Client: My target is Thermotoga maritima glucokinase: MPKLKLIGVDLGGTTFSVGLVSEDGKILKKVTRDTLVENGKEDVIRRIAETILEVSDGEEAPYVGIGSPGSIDRENGIVRFSPNFPDWHNVPLTDELAKRTGKKVFLENDANAFVLGEKWFGAGRGHDHIVALTLGTGIGGGVVTHGYLLTGRDGIGAELGHVVVEPNGPMCNCGTRGCLEAVASATAIRRFLREGYKKYHSSLVYKLAGSPEKADAKHLFDAARQGDRFALMIRDRVVDALARAVAGYIHIFNPEIVIIGGGISRAGEILFGPLREKVVDYIMPSFVGTYEVVASPLVEDAGILGAASIIKERIGG

My starting nanobody is: EVQLVESGGGLVQPGGSLRLSCAASGFTFRWYDMYWVRQAPGKGLEWVSEISIDSGETKYPDSVKGRFTISRDNAKNTLYLQMNSLRPEDTAVYYCAREYYDESSGEYTFDYRGQGTLVTVSS

Backbone model:
């Protein structure tokens, strides 16, 4: 029997991407479009459906997995609410896409899709107890325990980016202070660099970036590798925040593996070396040697692969 | 519940010295630039000193430069101000403050919470 191709849709507020994916996780074709939320939900749904059909033209791909930001009803394929789509209220996304494509469509939250992508295609393969974080504009998280996605009572569990790591620390967009997201996200790093310019304008970070407005995590870690003291100060704060959060996840979930993805994870050992060391400082001795902390191997493909993995999760394979 | 508790003030003659301390709790002290500010009787709040998180940069206004020295001990969550060659015009309530960035206004402000410590320089 021929192997079926998988279709993964990575839906974002600014762009969406559709990928044709082999059963072993190779992206065979990929198309990215502007989401154009301002044109209304019907236009967005139509354009996603058109792109699905474009990507799957001439292929046996009867299933679609879609990862979406926001609150979802995964059983009924409904997007209840998303800050990225202000006019979306209880949108029957999977039904609407099924009508337009003739395909069976599955929906999951984007952070949960990320941990599923790791389970099926990434560093989580062969593990039943996985914690995953994606360090991007925000911090998304997901948990697999006993081989199953942790969703909680209302389907909104595993908000790993919102554990408090700095009491009375930086304001988080969720309305609290000191969340992991407020310290260790790409947005948080950019904010620290903008705020720090008045006092630390001679830092190599700003020379590499050309201005404080352009300074980002890449410039931070490049400067840190060269021993820039301001860059190392911020890196140490990020590492400490991540270590405190990861130690908490280790204590709560007893995972086999902690997987860190997103753009910041490309920093390599300037981030992961100190992180692995610092985690040991925050865990009970009984947990030493029970876990690994690794970078996601999925990198820029994580969104599409996460979305495609929803299919494997729902139909077992 | 950010707490900043100042101590070390008192009465001293002109030319004398005092060392102020500030015990910090309720936040992660080592991640914040710290300040001393003062308020003389009948006057507004005046910046007195600033220190970076790694103690690598210290700053002073001309009115105290060369006489005052700010320092910090991140292991003890403590900020210090060594005040030498004190003058009557240094008489004020001294507060320690952490740097606070107000995201709604886009401005830095002084986040001071303690009662301060009174320094009186008088013959």
């Amino acid at each position: 029997m021929p192997k079926l191709k998988l279709i993964g849709v990575d839906l974002g507020g600014t762009t969406f991407s559709v990928g044709l994916v082999s059963e072993d996780g190779k992206i065979l074709k990929k198309v990215t479009r502007d989401t154009l939320v301002e044109n209304g939900k019907e236009d967005v749904i139509r354009r996603i459906a058109e792109t699905i059909l474009e990507v799957s033209d001439g292929e046996e791909a009867p299933y679609v997995g879609i990862g979406s930001p926001g609150s979802i009803d995964r059983e009924n394929g409904i997007v209840r609410f998303s800050p990225n789509f202000p006019d979306w209220h209880n949108v029957p996304l999977t039904d609407e896409l099924a009508k337009r494509t003739g395909k069976k469509v599955f929906l999951e939250n984007d952070a949960n899709a990320f941990v599923l992508g790791e389970k099926w295609f990434g560093a989580g393969r062969g593990h039943d107890h996985i914690v995953a974080l994606t360090l991007g504009t925000g911090i998304g998280g997901g948990v697999v325990t006993h081989g199953y996605l942790l969703t909680g009572r209302d389907g909104i569990g595993a908000e790993l980016g919102h554990v408090v790591v700095e009491p009375n620390g930086p304001m988080c967009n969720c309305g609290t202070r000191g969340c992991l997201e407020a310290v260790a996200s790409a947005t948080a790093i950019r904010r620290f660099l903008r705020e720090g310019y008045k006092k630390y304008h001679s830092s190599l970070v700003y020379k590499l970036a050309g201005s404080p407005e352009k300074a980002d995590a890449k410039h931070l870690f490049d400067a840190a590798r060269q021993g820039d003291r301001f860059a190392l100060m911020i890196r140490d704060r990020v590492v400490d925040a991540l270590a405190r959060a990861v130690a908490g996840y280790i204590h709560i979930f007893n995972p086999e593996i902690v997987i860190i993805g997103g753009g910041i994870s490309r920093a390599g050992e300037i981030l992961f070396g100190p992180l692995r060391e610092k985690v040991v400082d925050y865990i009970m001795p009984s947990f030493v040697g029970t876990y690994e902390v690794v970078a996601s191997p999925l990198v820029e493909d994580a969104g599409i692969l996460g979305a495609a993995s929803i299919i494997k999760e729902r139909i077992g394979g | 519940e950010v707490q900043l508790v100042e101590s070390g003030g008192g009465l001293v003659q002109p030319g004398g010295s005092l060392r102020l301390s500030c015990a910090a709790s309720g936040f992660t002290f080592r991640w914040y630039d710290m300040y001393w500010v003062r308020q003389a009787p009948g006057k507004g709040l005046e910046w007195v000193s600033e220190i970076s998180i790694d103690s690598g940069e210290t700053k002073y206004p001309d009115s105290v430069k060369g006489r005052f020295t700010i320092s910090r001990d991140n292991a003890k969550n403590t900020l210090y101000l060594q005040m030498n060659s004190l003058r009557p015009e240094d008489t004020a309530v001294y507060y320690c403050a952490r740097e606070y960035y107000d995201e709604s206004s886009g401005e830095y402000t002084f986040d001071y919470r303690g009662q301060g410590t009174l320094v009186t320089v008088s013959s």

Where do they meet?

Consultant: On target helices bearing Glu195, Lys199, Met233 and Arg237, and a loop around Asn168. Numbering runs sequentially along each chain, without an antibody scheme. Every structure and shift in binding here is computed, not measured.

Client: How does the trial of nanobody mutations p.Tyr32His, p.Glu99Gln and p.Tyr100Trp fare?

Consultant: It ranks far lower, with no reliable placement. Gln99 lacks the charge that pairs Glu99 with target Lys199, a plausible cause, since Tyr32 only grazes the target and Tyr100 has no lasting contact. The starting design remains the parent, our best so far.

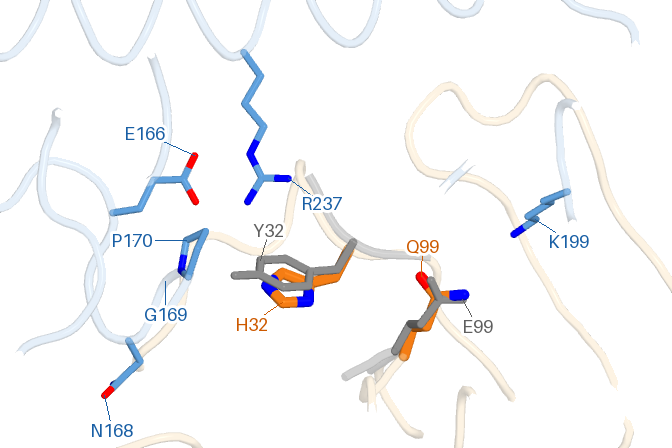
Mutations p.Tyr32His and p.Glu99Gln with target Asn168, Lys199 and Arg237; old side chains are gray, new ones orange, target residues blue. These views use one predicted model apiece and draw its polar contacts as dashes; a bond that most other predictions lack is treated as absent in the text.

Client: What about p.Ile53Leu, p.Glu57Tyr and p.Tyr100Asp?

Consultant: The modelled interaction gets slightly stronger, making this the parent. Leu53 still rests against target Met233, Tyr57 lies against Lys199, which glutamate hardly reached, and Asp100 has no steady partner. Binder Arg30 and Glu103 gain salt bridges to target Asp240 and Arg194, respectively. No single mutation can take credit.

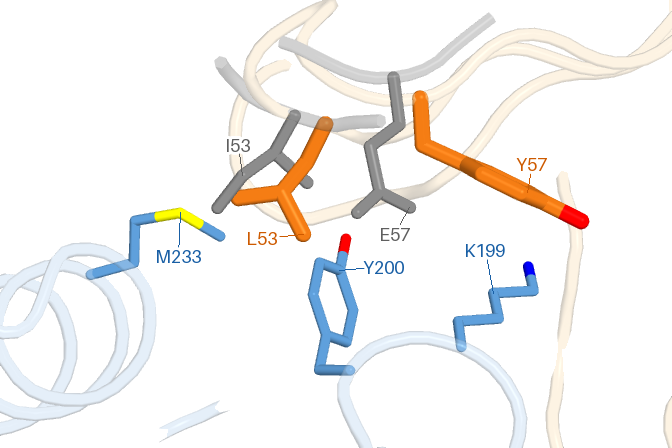
Mutations p.Ile53Leu and p.Glu57Tyr with target Lys199, Tyr200 and Met233.

Client: And p.Leu53Ile, p.Tyr57Glu and p.Glu103Tyr?

Consultant: That is a poorer predicted binder, so the parent stays. Glu57 trades packing against target Lys199 for a salt bridge to Arg229. Tyr103 hydrogen-bonds to target Glu195 but gives up the Arg194 bridge, and binder Arg30 loses its own. The losses may outweigh the gains.

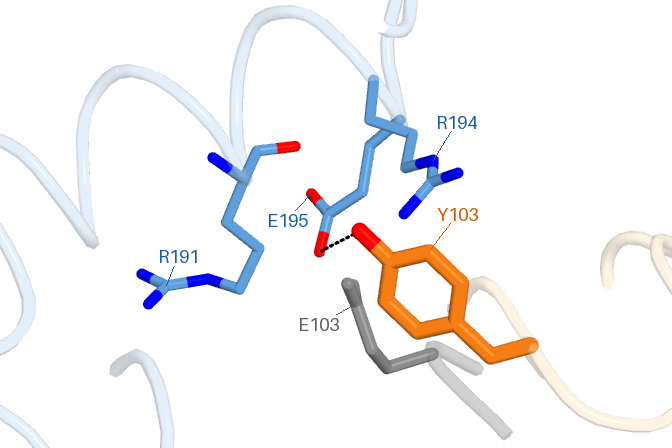
Mutation p.Glu103Tyr with target Arg191, Arg194 and Glu195, parent overlaid on the new pose.

Client: What do p.Thr28Ile and p.Leu53Thr do?

Consultant: The ranking hardly moves, and neither is kept. Ile28 fits against target Glu166 and Pro167, which threonine only brushed, while Thr53 still meets Met233. Losing binder Glu103's salt bridge may offset the added packing.

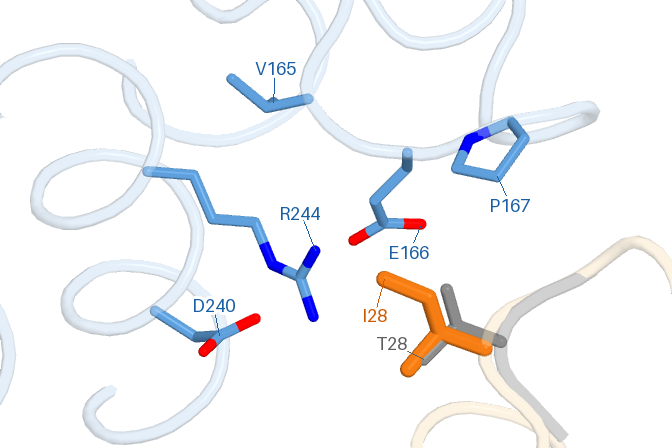
Mutation p.Thr28Ile with target Val165, Glu166 and Pro167.

Client: How about p.Asp54Leu with p.Glu99Gln?

Consultant: By the model, this is far less likely to bind, and it is dropped. No dependable pose emerges. Both acids formed salt bridges, to target Arg229 and Lys199 respectively, so neutral replacements probably remove important attraction.

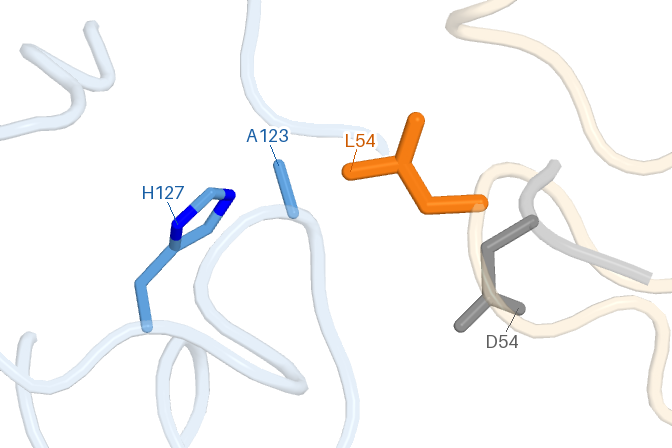
Mutation p.Asp54Leu with target Ala123 and His127, parent overlaid on the new pose.

Client: And p.Gly26Phe, p.Asp33Met and p.Glu99Trp?

Consultant: They are predicted to weaken binding greatly, so the parent stands. Its Gly26 makes a backbone hydrogen bond with target Asn168, and Asp33 and Glu99 both pair with target Lys199. Bulky, uncharged replacements probably disrupt this arrangement, though their placement is uncertain.

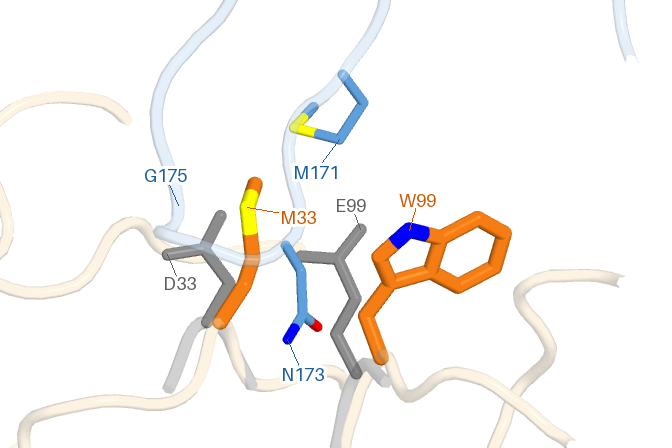
Mutations p.Asp33Met and p.Glu99Trp with target Met171, Asn173 and Gly175, parent overlaid on the new pose.

Client: What if p.Thr28Ile and p.Leu53Thr come with p.Gly106Asp?

Consultant: This ranks slightly higher and becomes the parent. Ile28 and Thr53 pack as in their earlier trial, but binder Glu103 keeps its bridge. That comparison points to Asp106, yet it has no steady contact to explain the gain.

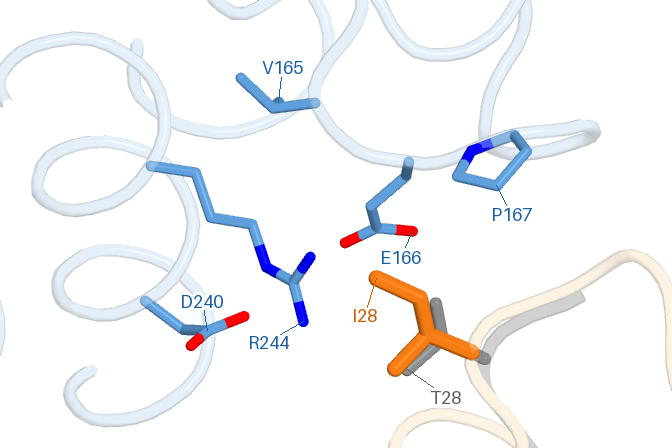
Mutation p.Thr28Ile with target Glu166, Pro167 and Arg244.

Client: What happens with p.Trp31Lys, p.Arg98Gln and p.Asp106Thr?

Consultant: They give a much poorer predicted binder, without a trustworthy pose, and are discarded. Trp31 covered target Asp236, Arg237 and Asp240, and Arg98 hydrogen-bonded to the target's Asn168 backbone. Losing the broad ring or that bond seems costlier than changing the unengaged Asp106.

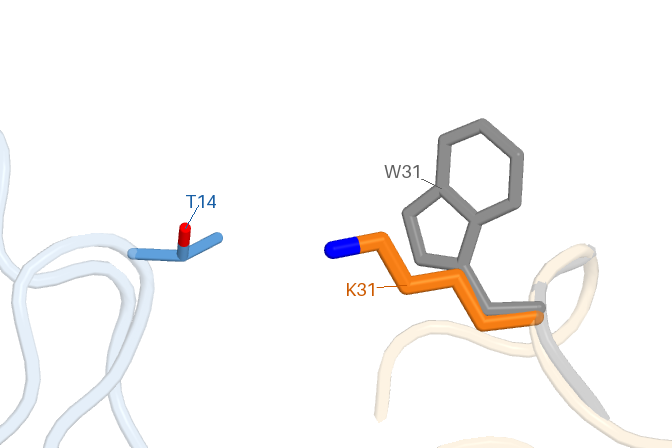
Mutation p.Trp31Lys with target Thr14, parent overlaid on the new pose.

Client: And p.Thr53Val, p.Asp100Glu and p.Asp106Gly?

Consultant: Together they are predicted to strengthen binding slightly, and all carry forward. Val53 offers target Met233 a wholly nonpolar surface, while the longer Glu100 reaches target Arg177 for a new salt bridge. Either might help; Gly106 has no steady contact here.

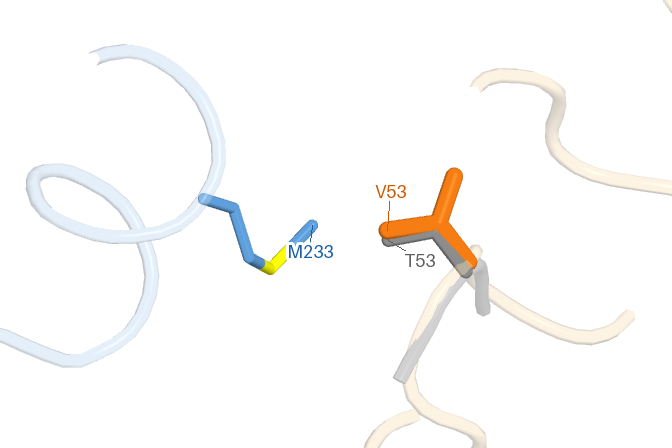
Mutation p.Thr53Val with target Met233.

Client: What about p.Val53Leu, p.Lys59Glu and p.Tyr112His?

Consultant: Predicted binding is essentially unchanged, so the parent stays. Leucine meets target Met233 as valine does, position 59 remains unengaged, and His112 loses a faint touch on target Arg177. Binder Glu100's bridge also disappears, hinting that it matters little.

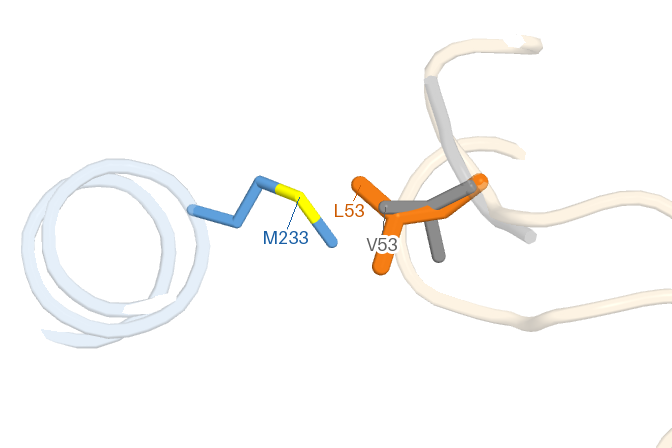
Mutation p.Val53Leu with target Met233.

Client: And p.Glu100Tyr alone?

Consultant: It is a slightly better predicted binder and the new parent. Tyr100 surrenders the salt bridge to target Arg177 without finding another partner. Elsewhere, binder Tyr108 gains packing against target Lys198, while binder Tyr35 loses its hydrogen bond to Lys199. These contacts don't clearly explain the improvement.

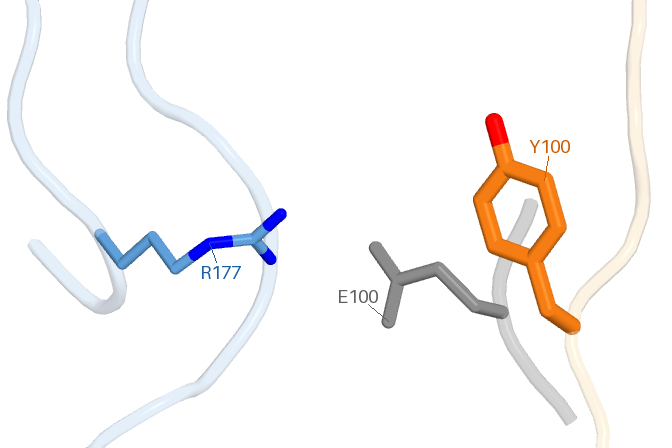
Mutation p.Glu100Tyr with target Arg177.

Client: How do p.Val53His and p.Tyr100Asp fare?

Consultant: The modelled interaction gets much weaker, and neither is kept. His53 touches target Tyr200 as well as Met233, and Asp100 bridges to Arg177, but binder Tyr108 comes off target Lys199. Earlier parents tolerated Asp100, so the bulky, polar histidine ring is the likelier cause.

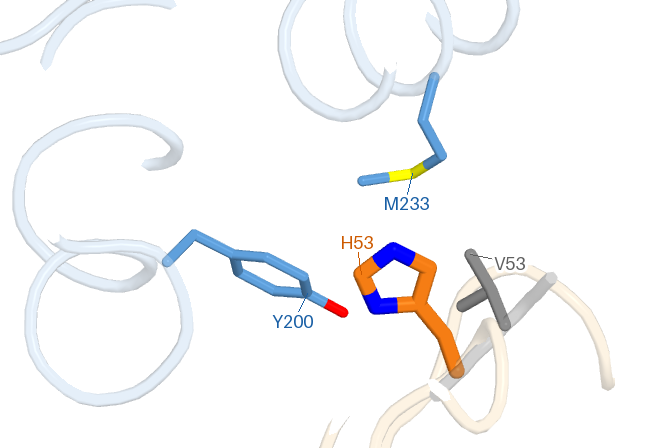
Mutation p.Val53His with target Tyr200 and Met233.

Client: What of p.Ile28Arg, p.Glu99Arg and p.Gly106Asp?

Consultant: That design ranks far lower, cannot be placed reliably, and is dropped. Arg99 would put positive charge where glutamate paired with target Lys199, probably repelling it. Ile28's loop packing and the backbone hydrogen bond Gly106 now makes with target Lys198 may also suffer.

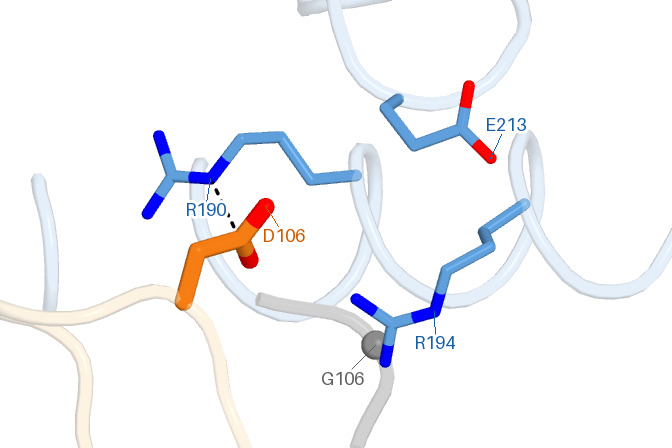
Mutation p.Gly106Asp with target Arg190, Arg194 and Glu213, parent overlaid on the new pose.

Client: And p.Tyr32Leu, p.Tyr108Asp and p.Tyr112Gly?

Consultant: The model finds this much less likely to bind, so the parent holds. Leu32 cannot make tyrosine's hydrogen bonds to target Glu166 and Arg237. Asp108 gains a bridge to target Lys198 but loses the Lys199 packing and the bond to Glu195's backbone, instead facing that residue's negative charge. Gly112 sheds only a glancing contact, so the other two probably matter more.

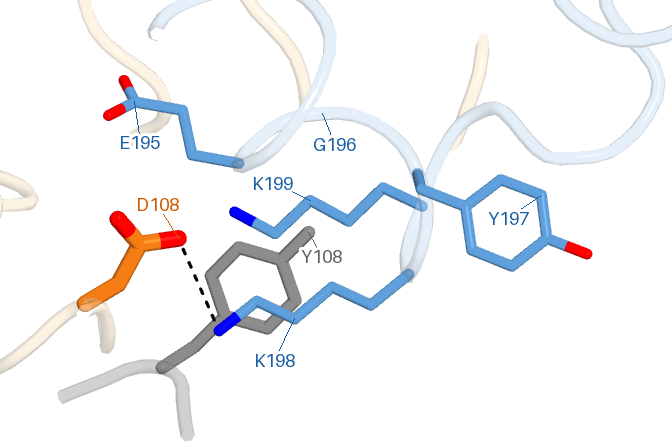
Mutation p.Tyr108Asp with target Glu195, Lys198 and Lys199.

Client: Which design is best overall?

Consultant: The one carrying p.Thr28Ile, p.Ile53Val and p.Glu57Tyr: EVQLVESGGGLVQPGGSLRLSCAASGFIFRWYDMYWVRQAPGKGLEWVSEISVDSGYTKYPDSVKGRFTISRDNAKNTLYLQMNSLRPEDTAVYYCAREYYDESSGEYTFDYRGQGTLVTVSS

It ranks far higher than the start, with moderate confidence in its predicted interface.

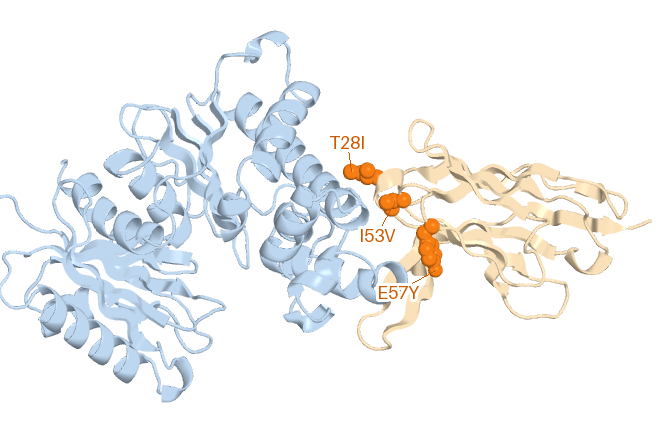
The final complex, with the target pale blue, the binder pale orange and side chains differing from the start as orange spheres.

Client: So what does this target want?

Consultant: The predictions favor binder acids at 33, 50 and 99 around target Lys199, plus Asp54 facing Arg229 and Glu103 facing Arg194. They also favor the binder's aromatic Trp31, Tyr32, Tyr57 and Tyr108, Ile28 against the target loop, and a modest side chain such as valine or leucine at 53 against target Met233. Most of this is inferred from combined mutations.

Avoid replacing binder Glu99: every trial doing so ranks far lower, though none changes it alone. Be wary of histidine at 53, of stripping interface aromatics, and of assuming that an extra salt bridge, as from binder position 100 to target Arg177, improves predicted binding.